# Designing a nanobody against a Lactiplantibacillus plantarum hemagglutinin

The target is a hemagglutinin from Lactiplantibacillus plantarum, possibly one domain of it: MWDDVKPTQPDNPKSKIPKSFELDVNGEKIWVNPNATKHMVEYSRRKVIPEGEITESQKITEQQLLTSLRAAVKEAMSRGYTYEVPIRIDNWELIFSSPRRVGQLPVLIHARYIP

The starting binder is a 126-residue nanobody: EVQLQASGGGLVQAGGSLRLSCAASGRTLSFHPTAWFRQAPGKEREFVTAINWNGRRTSYTDSVKGRFTISRDNAKNTVYLEMNSLKPEDTAVYYCATTRGGFGVNSNIERYIAYWGQGTQVTVSS

Co-folded model of the target and the binder:
């Protein structure tokens, strides 16, 4: 699981989820940007203790979110998707954007978990 | 303004080879999957093959596996279809097509096709 996540910025505050990262889905990579990760962190952060330390429950939640996100992205890749158009897969709302330049990765610009 | 130009068709004897090209203008193929479809006289258009944006994943309909190869040259904004061991049943107009989106290198890609080329005729004689 963590082998599929390559951080490209430091972790979000009070989270183990990087502000941005490359996600590997069976050798296909996307870049998950800060806008996408903020919603994931908002969902998991309510498990933080008063001193701002990450609970074991939050660590488990974040692992489950990343595993679930990878599965949802895998399904989106299998179906195909239109850039800039929301797609709903399982409990995820996702929006992908095209690479900014030739040679750059497609971007996951929105990833909201809605149980 | 988006144009896909398919070329390279012609008449060939069974067992022969052809190479089709799909060149794009007004769109960067390296951001999108590209697919080949074909339509024989009196039949519905069918999926032949697709390649993802970076060229690392491909899919083929069963009848062409091992005989056809899709590839891309992003510097030339062009996708190719190498057709070997051609059979009379491969006779069709071949169309290249692309999407407004990302992945989708299977027959489901047809639902997401936004742009079609005009096609190129392939005729395989016995």
């Amino acid at each position: 699981m963590w082998d599929d996540v390559k951080p490209t910025q430091p972790d979000n505050p009070k989270s183990k989820i990087p502000k941005s990262f490359e996600l590997d889905v069976n050798g296909e990579k996307i870049w998950v940007n800060p806008n996408a990760t903020k919603h994931m962190v908002e969902y998991s952060r309510r498990k933080v203790i008063p001193e701002g330390e990450i609970t074991e429950s939050q660590k488990i939640t974040e692992q489950q979110l990343l595993t679930s996100l990878r599965a949802a992205v895998k399904e989106a890749m299998s179906r195909g998707y239109t850039y800039e158009v929301p797609i709903r897969i399982d409990n995820w709302e996702l929006i992908f954007s095209s690479p900014r330049r030739v040679g750059q990765l497609p971007v996951l610009i929105h990833a909201r978990y809605i149980p | 303004e988006v144009q896909l130009q398919a070329s390279g068709g012609g008449l060939v004897q069974a067992g022969g080879s052809l190479r089709l090209s799909c060149a794009a203008s007004g769109r960067t193929l390296s951001f999108h999957p590209t697919a080949w479809f074909r339509q024989a006289p009196g039949k519905e258009r069918e999926f032949v093959t697709a390649i993802n944006w970076n060229g690392r994943r491909t899919s083929y309909t069963d009848s062409v596996k091992g005989r056809f190869t899709i590839s891309r040259d992003n510097a030339k904004n062009t996708v190719y279809l190498e057709m070997n061991s051609l059979k009379p049943e491969d006779t069709a107009v071949y169309y290249c097509a692309t999407t407004r989106g990302g992945f989708g290198v299977n027959s489901n890609i047809e639902r997401y096709i936004a742009y079609w080329g005009q096609g190129t005729q392939v005729t395989v004689s016995s």

The site on the target includes a helix end (Met77 to Arg79), the following loop (Gly80 to Tyr83), and the stretches Asn26 to Lys29 and Ser98 to Pro106. All structures and binding effects here are computed predictions, not measurements.

Each candidate changes the incumbent, the best nanobody so far, and is compared with it. Numbering is sequential along each chain, with no antibody scheme.

## CDR1 and the middle of CDR3

What does Phe31Trp do in CDR1? It is predicted to destabilize the complex. Phe31 makes a backbone hydrogen bond to target Tyr83 and rests against the target's Pro99, Arg101 and Val102. With tryptophan, no reliable binding arrangement emerges, perhaps because the double ring is too large for this spot.

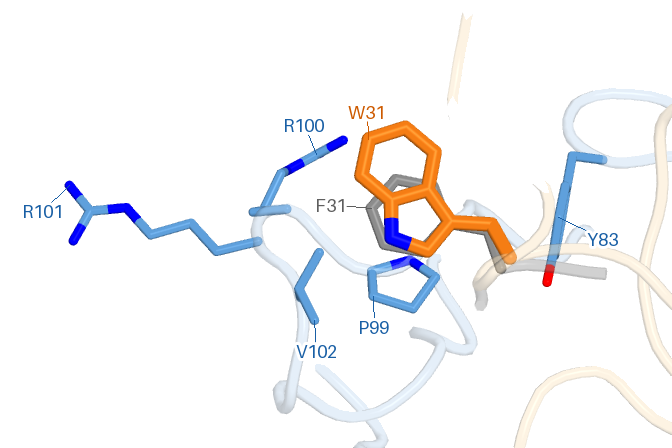
Phe31Trp beside target Tyr83, Pro99, Arg101 and Val102, with the old side chain gray, the new one orange and target residues blue. Throughout, dashed lines are the polar contacts of just the one model drawn; some don't hold up in repeat predictions, and the text doesn't count them.

How does Asn106Pro fare in CDR3? Computed binding goes down. Asn106 hydrogen-bonds to the backbone of target Ser78, whereas the proline version cannot be placed confidently. Proline has no hydrogen to donate and restricts the loop, and either could matter.

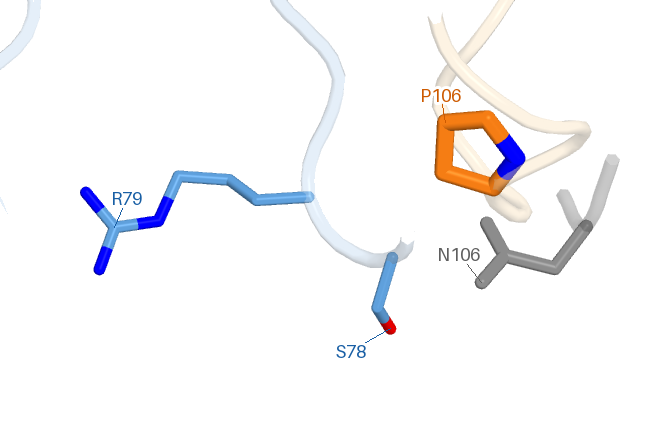
Asn106Pro near target Ser78 and Arg79.

What follows from Phe103Gly, also in CDR3? The change is expected to enhance affinity, and this candidate becomes the incumbent. The ring lay against target Glu28, Met77 and Tyr81, while glycine only grazes the target's Met77, Gly80 and Tyr81. Binder Asn54 also loses its hydrogen bond to Glu28. These losses cannot explain the gain, but a smaller, more flexible residue may let the loop settle better.

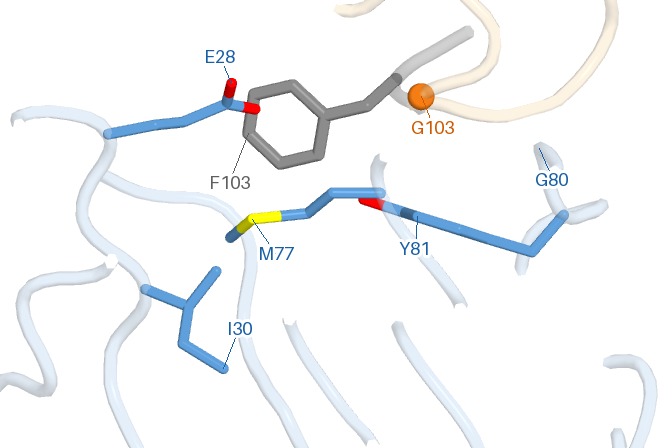
Phe103Gly among target Glu28, Met77, Gly80 and Tyr81.

What about Ser30Pro/Gly104Pro, spanning CDR1 and CDR3? Computed binding falls sharply, and the placement becomes uncertain. Ser30 only brushed target Val102, but Gly104 made a backbone-to-backbone hydrogen bond with target Met77. Proline's missing amide hydrogen could disrupt that bond, though the two changes cannot be separated.

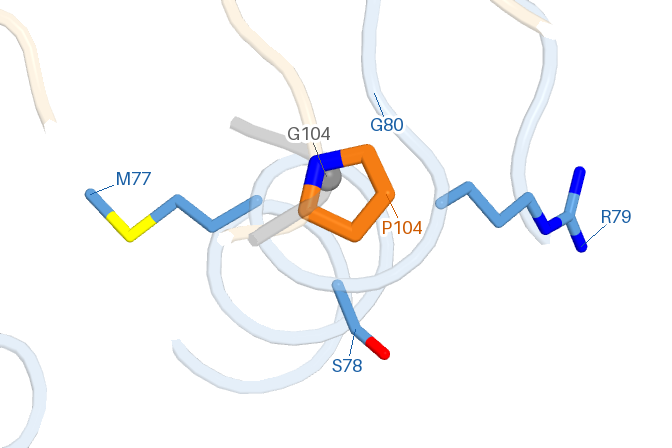
Gly104Pro beside target Met77 to Gly80.

Does Val105Phe in CDR3 make a difference? Predicted affinity stays about level, so the incumbent remains. Valine has no lasting target contact, and phenylalanine merely skims target Met77 and Ser78. Elsewhere, binder Tyr112 gains packing on target Tyr81, while binder Arg57 loses its salt bridge to target Glu28.

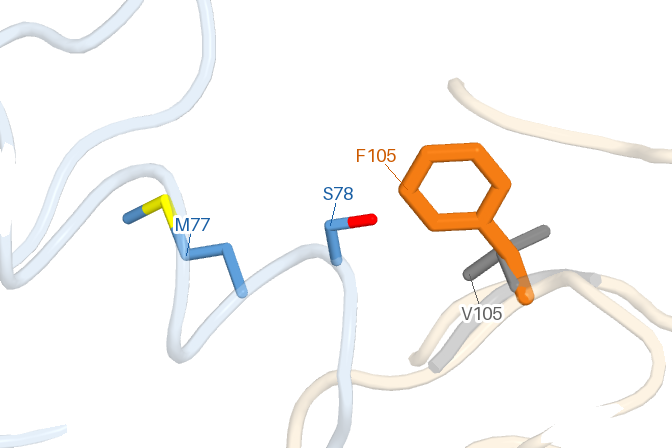
Val105Phe near target Met77 and Ser78.

How does CDR3 respond to Gly101Ser? This is predicted to destabilize the complex severely. Gly101 makes only glancing contact with target Tyr81, Thr82 and Tyr83, yet serine leaves no dependable model of binding. There may be no room for a side chain, or the loop may need backbone angles that glycine adopts most easily.

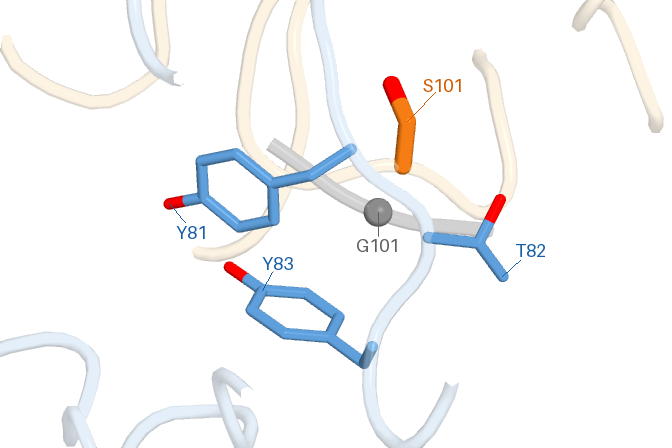
Gly101Ser beside target Tyr81, Thr82 and Tyr83.

What happens with Ser30Gly/Gly104Ala? Computed binding goes up, and both changes carry forward. Gly30 gives up the light touch on target Val102, while Ala104 keeps the backbone bond to target Met77. Binder Tyr112 gains packing on target Tyr81, and binder Arg56 loses a hydrogen bond to the backbone of target Gly27. Alanine may steady the loop, but neither change can be credited alone.

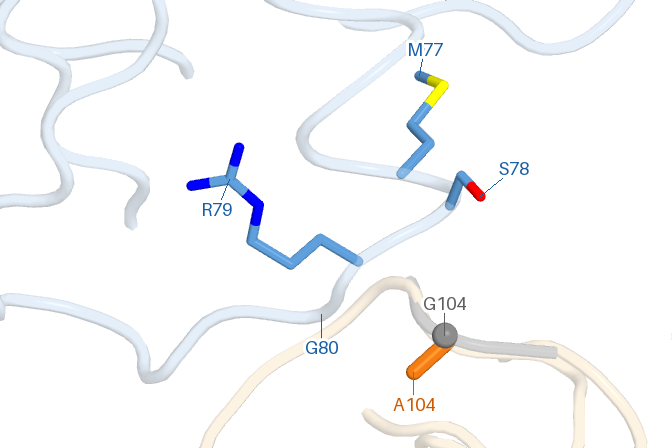
Gly104Ala beside target Met77 to Gly80.

## CDR2 and the surrounding loops

Where does Arg57Ile/Tyr112Leu, in CDR2 and CDR3, lead? The pair is predicted to stabilize the complex and gives a new incumbent. At binder position 57, a salt bridge to target Glu28 gives way to packing against it. Tyr112 hydrogen-bonded to the backbone of target Gly80 and packed on Gly80 and Tyr81, whereas leucine keeps only the Gly80 packing. Exposed polar bonds compete with water, which may make them cheap to lose, but each change's share is unknown.

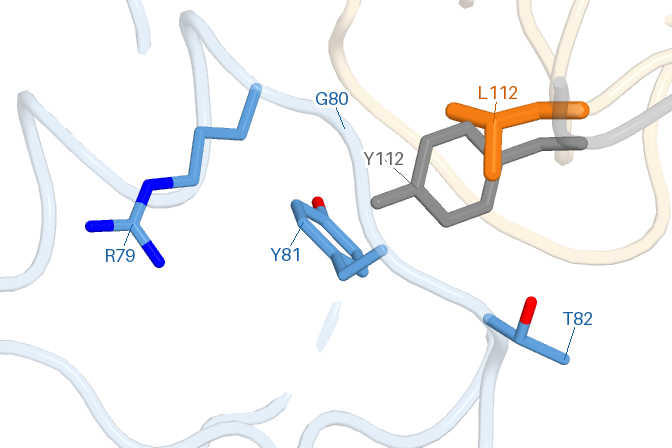
Tyr112Leu beside target Arg79 to Thr82.

What comes of Trp53Met/Gly101Tyr, again in CDR2 and CDR3? It is expected to reduce affinity greatly. Trp53 hydrogen-bonded to target Glu28 and lay against the target's Gln104, Leu105 and Pro106, but this candidate has no trustworthy placement. Since even serine was harmful at position 101, tyrosine is the likelier cause, leaving methionine's effect unresolved.

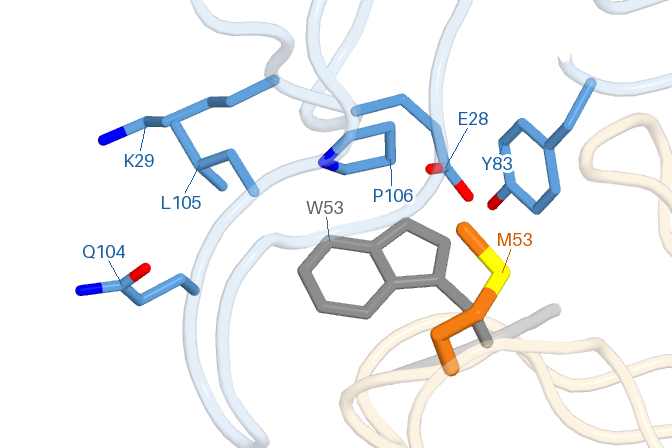
Trp53Met near target Glu28 and Gln104 to Pro106.

Does Thr34Val in CDR1 matter? Computed binding hardly moves, and the change is not kept. The two side chains are similar in shape, and neither makes steady contact with the target.

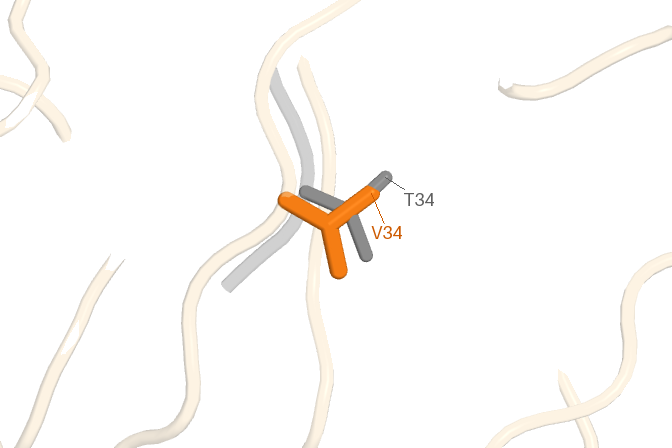
Thr34Val, with no target residue close enough to be drawn.

How does Gly103Arg/Leu112Val play out in CDR3? Predicted affinity drops steeply. Arg103 forms a salt bridge with target Glu28 and packs on target Met77, and framework Asn74 reaches target Val102. However, Val112 only skims target Arg79 and Gly80, where leucine packed on Gly80, and binder Asn106 loses its bond to target Ser78. Bulk at 103, shorter reach at 112, or both may outweigh the new charge pair.

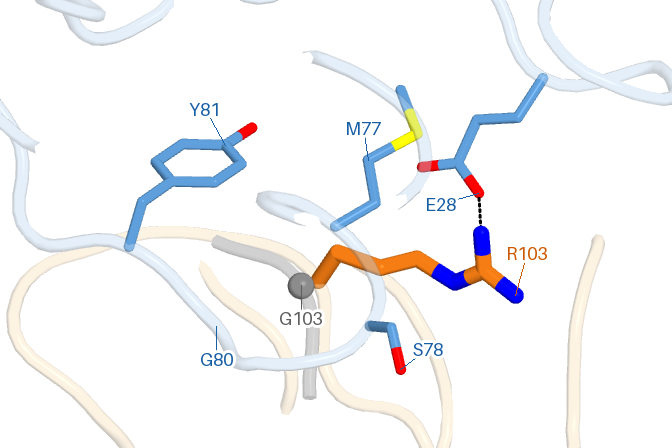
Gly103Arg among target Glu28, Met77, Ser78, Gly80 and Tyr81.

What is the effect of Asn106Ile? It is predicted to destabilize the complex strongly. Isoleucine cannot replace asparagine's hydrogen bond to the backbone of target Ser78 and finds no other stable contact. Together with the proline result, this suggests that the helix end suits a polar partner.

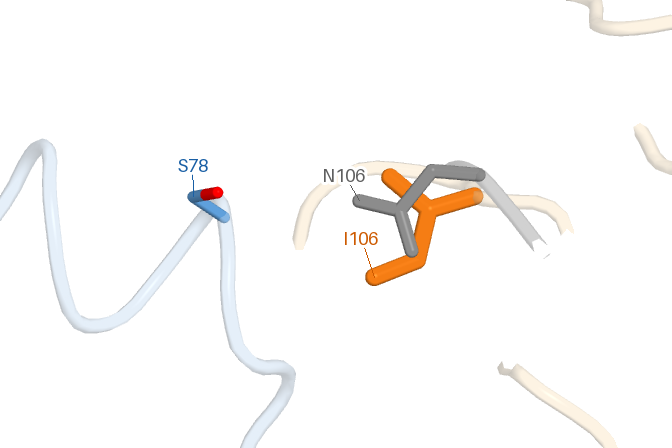
Asn106Ile near target Ser78.

And Arg56Gly in CDR2? Expected affinity is essentially unchanged, so arginine stays. It only grazes target Gly27 in the incumbent, and glycine has no steady contact, so little appears to be at stake.

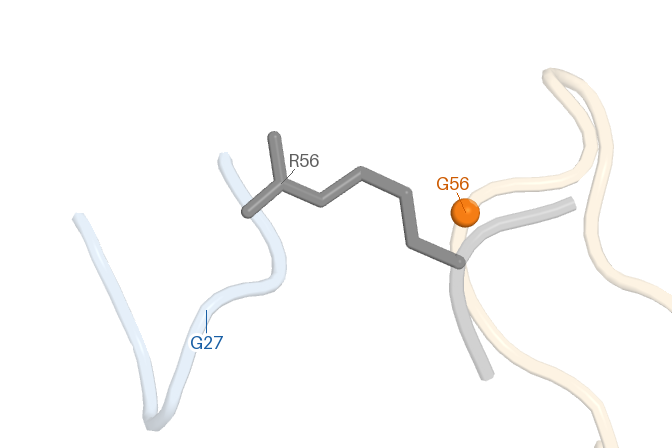
Arg56Gly near target Gly27.

## CDR3 along the target backbone, and CDR2

What does Gly101Lys/Ala104Leu bring? Computed binding goes down heavily. The incumbent's Gly101 skirts target Tyr81 to Tyr83 and its Ala104 bonds to the backbone of target Met77, but this candidate yields no credible arrangement. Losing Gly101 could be enough, so leucine's own effect is unknown.

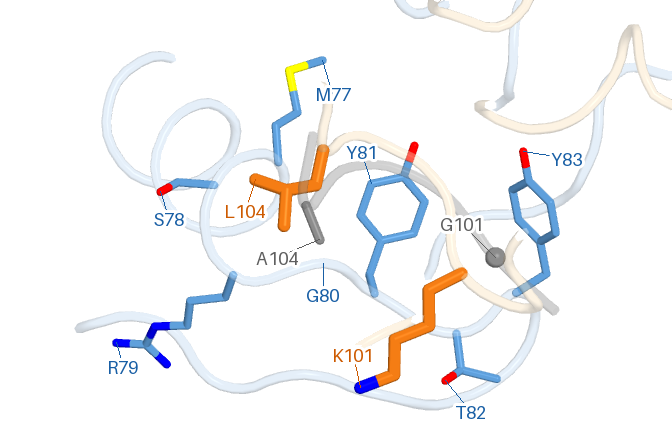
Gly101Lys and Ala104Leu along target Met77 to Tyr83.

How does the neighboring Gly102Met compare? Predicted binding is about the same, and the change is set aside. Methionine preserves glycine's backbone-to-backbone bond with target Tyr81 and adds packing on the target's Tyr81, Tyr83 and Pro106. Binder Asn106 loses its bond to target Ser78, which may cancel that benefit.

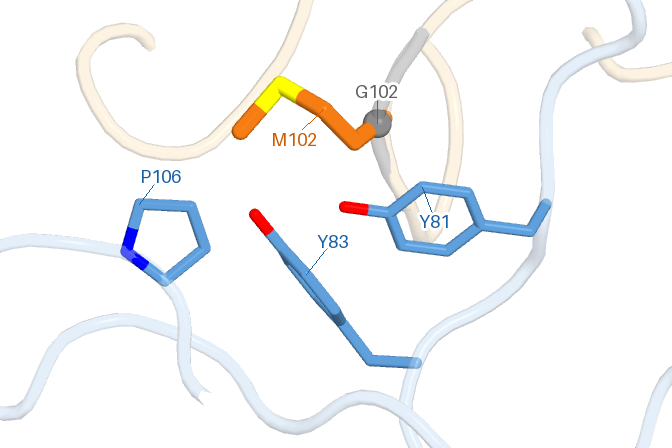
Gly102Met among target Tyr81, Tyr83 and Pro106.

What results from Gly102Phe/Gly103Ile? The pair is expected to reduce affinity substantially. Phe102 keeps the backbone bond to target Tyr81 and packs on the target's Glu28, Met77 and Tyr81, while Ile103 presses on target Arg79 and Gly80. Binder Asn74 and Arg100 gain packing on target Val102 and Thr82, respectively, but binder Asn106 again loses target Ser78. Two bulky neighbors may distort the loop despite the added contacts.

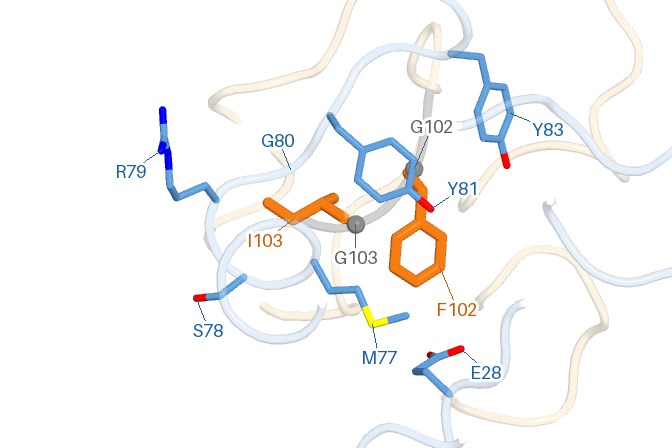
Gly102Phe and Gly103Ile near target Glu28, Met77 to Tyr81, and Tyr83.

What does Trp53His do in CDR2? It is predicted to stabilize the complex, and the change is kept. The smaller ring retains packing on target Pro106 but gives up the target's Gln104 and Leu105 and the hydrogen bond to Glu28. Meanwhile, framework Asn74 packs on target Val102, and binder Asn108 bonds to the backbone of target Ser78. Less bulk may allow the nanobody to seat better overall.

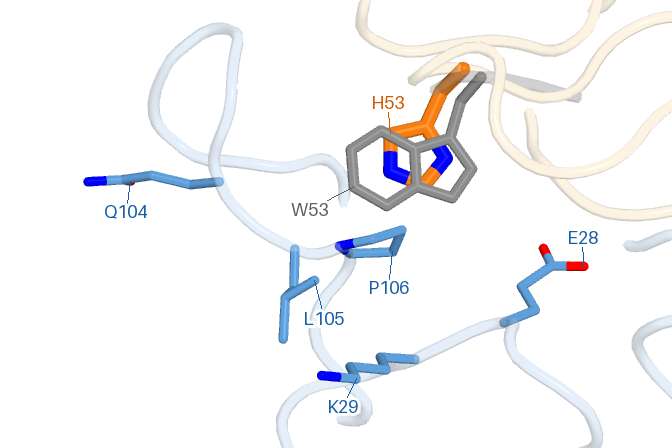
Trp53His near target Glu28 and Gln104 to Pro106.

## The whole interface

The best design carries Ser30Gly/Trp53His/Arg57Ile/Phe103Gly/Gly104Ala/Tyr112Leu: EVQLQASGGGLVQAGGSLRLSCAASGRTLGFHPTAWFRQAPGKEREFVTAINHNGRITSYTDSVKGRFTISRDNAKNTVYLEMNSLKPEDTAVYYCATTRGGGAVNSNIERLIAYWGQGTQVTVSS

Its interface is modelled with confidence, and its predicted binding is far stronger than that of the start.

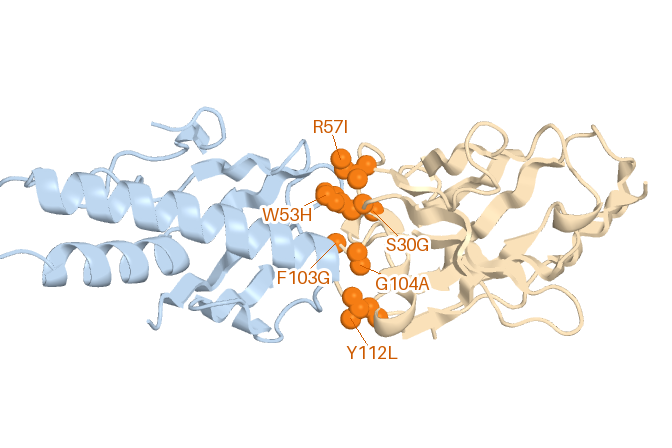
The final complex, with the target pale blue, the binder pale orange and side chains that differ from the start as orange spheres.

The predictions favor a binder that follows this target's backbone. In CDR3, Arg100, Gly102 and Ala104 pair their main chain with target Tyr83, Tyr81 and Met77, respectively. Binder Asn106 and Asn108 bond to the backbone of target Ser78, and binder Arg111 to that of target Arg79. This loop is predicted to do best with glycine at 101 and 103, a small residue at 104 and asparagine at 106, while 102 tolerates methionine.

Around it, the models favor moderately sized side chains. Binder Phe31 lies against target Ser98, Pro99, Arg101 and Val102, and binder His32 against target Tyr83. His53 meets target Pro106, Ile57 meets target Gly27 and Glu28, and Leu112 meets target Gly80, though the last two were introduced only together. Binder positions 34, 56 and 105 are indifferent to the changes tried.

The predictions argue against tryptophan at 31, any side chain at 101, bulk at 103, and proline or isoleucine at 106. Nor do they reward a salt bridge to target Glu28, or extra packing, when it comes at the expense of the CDR3 backbone fit.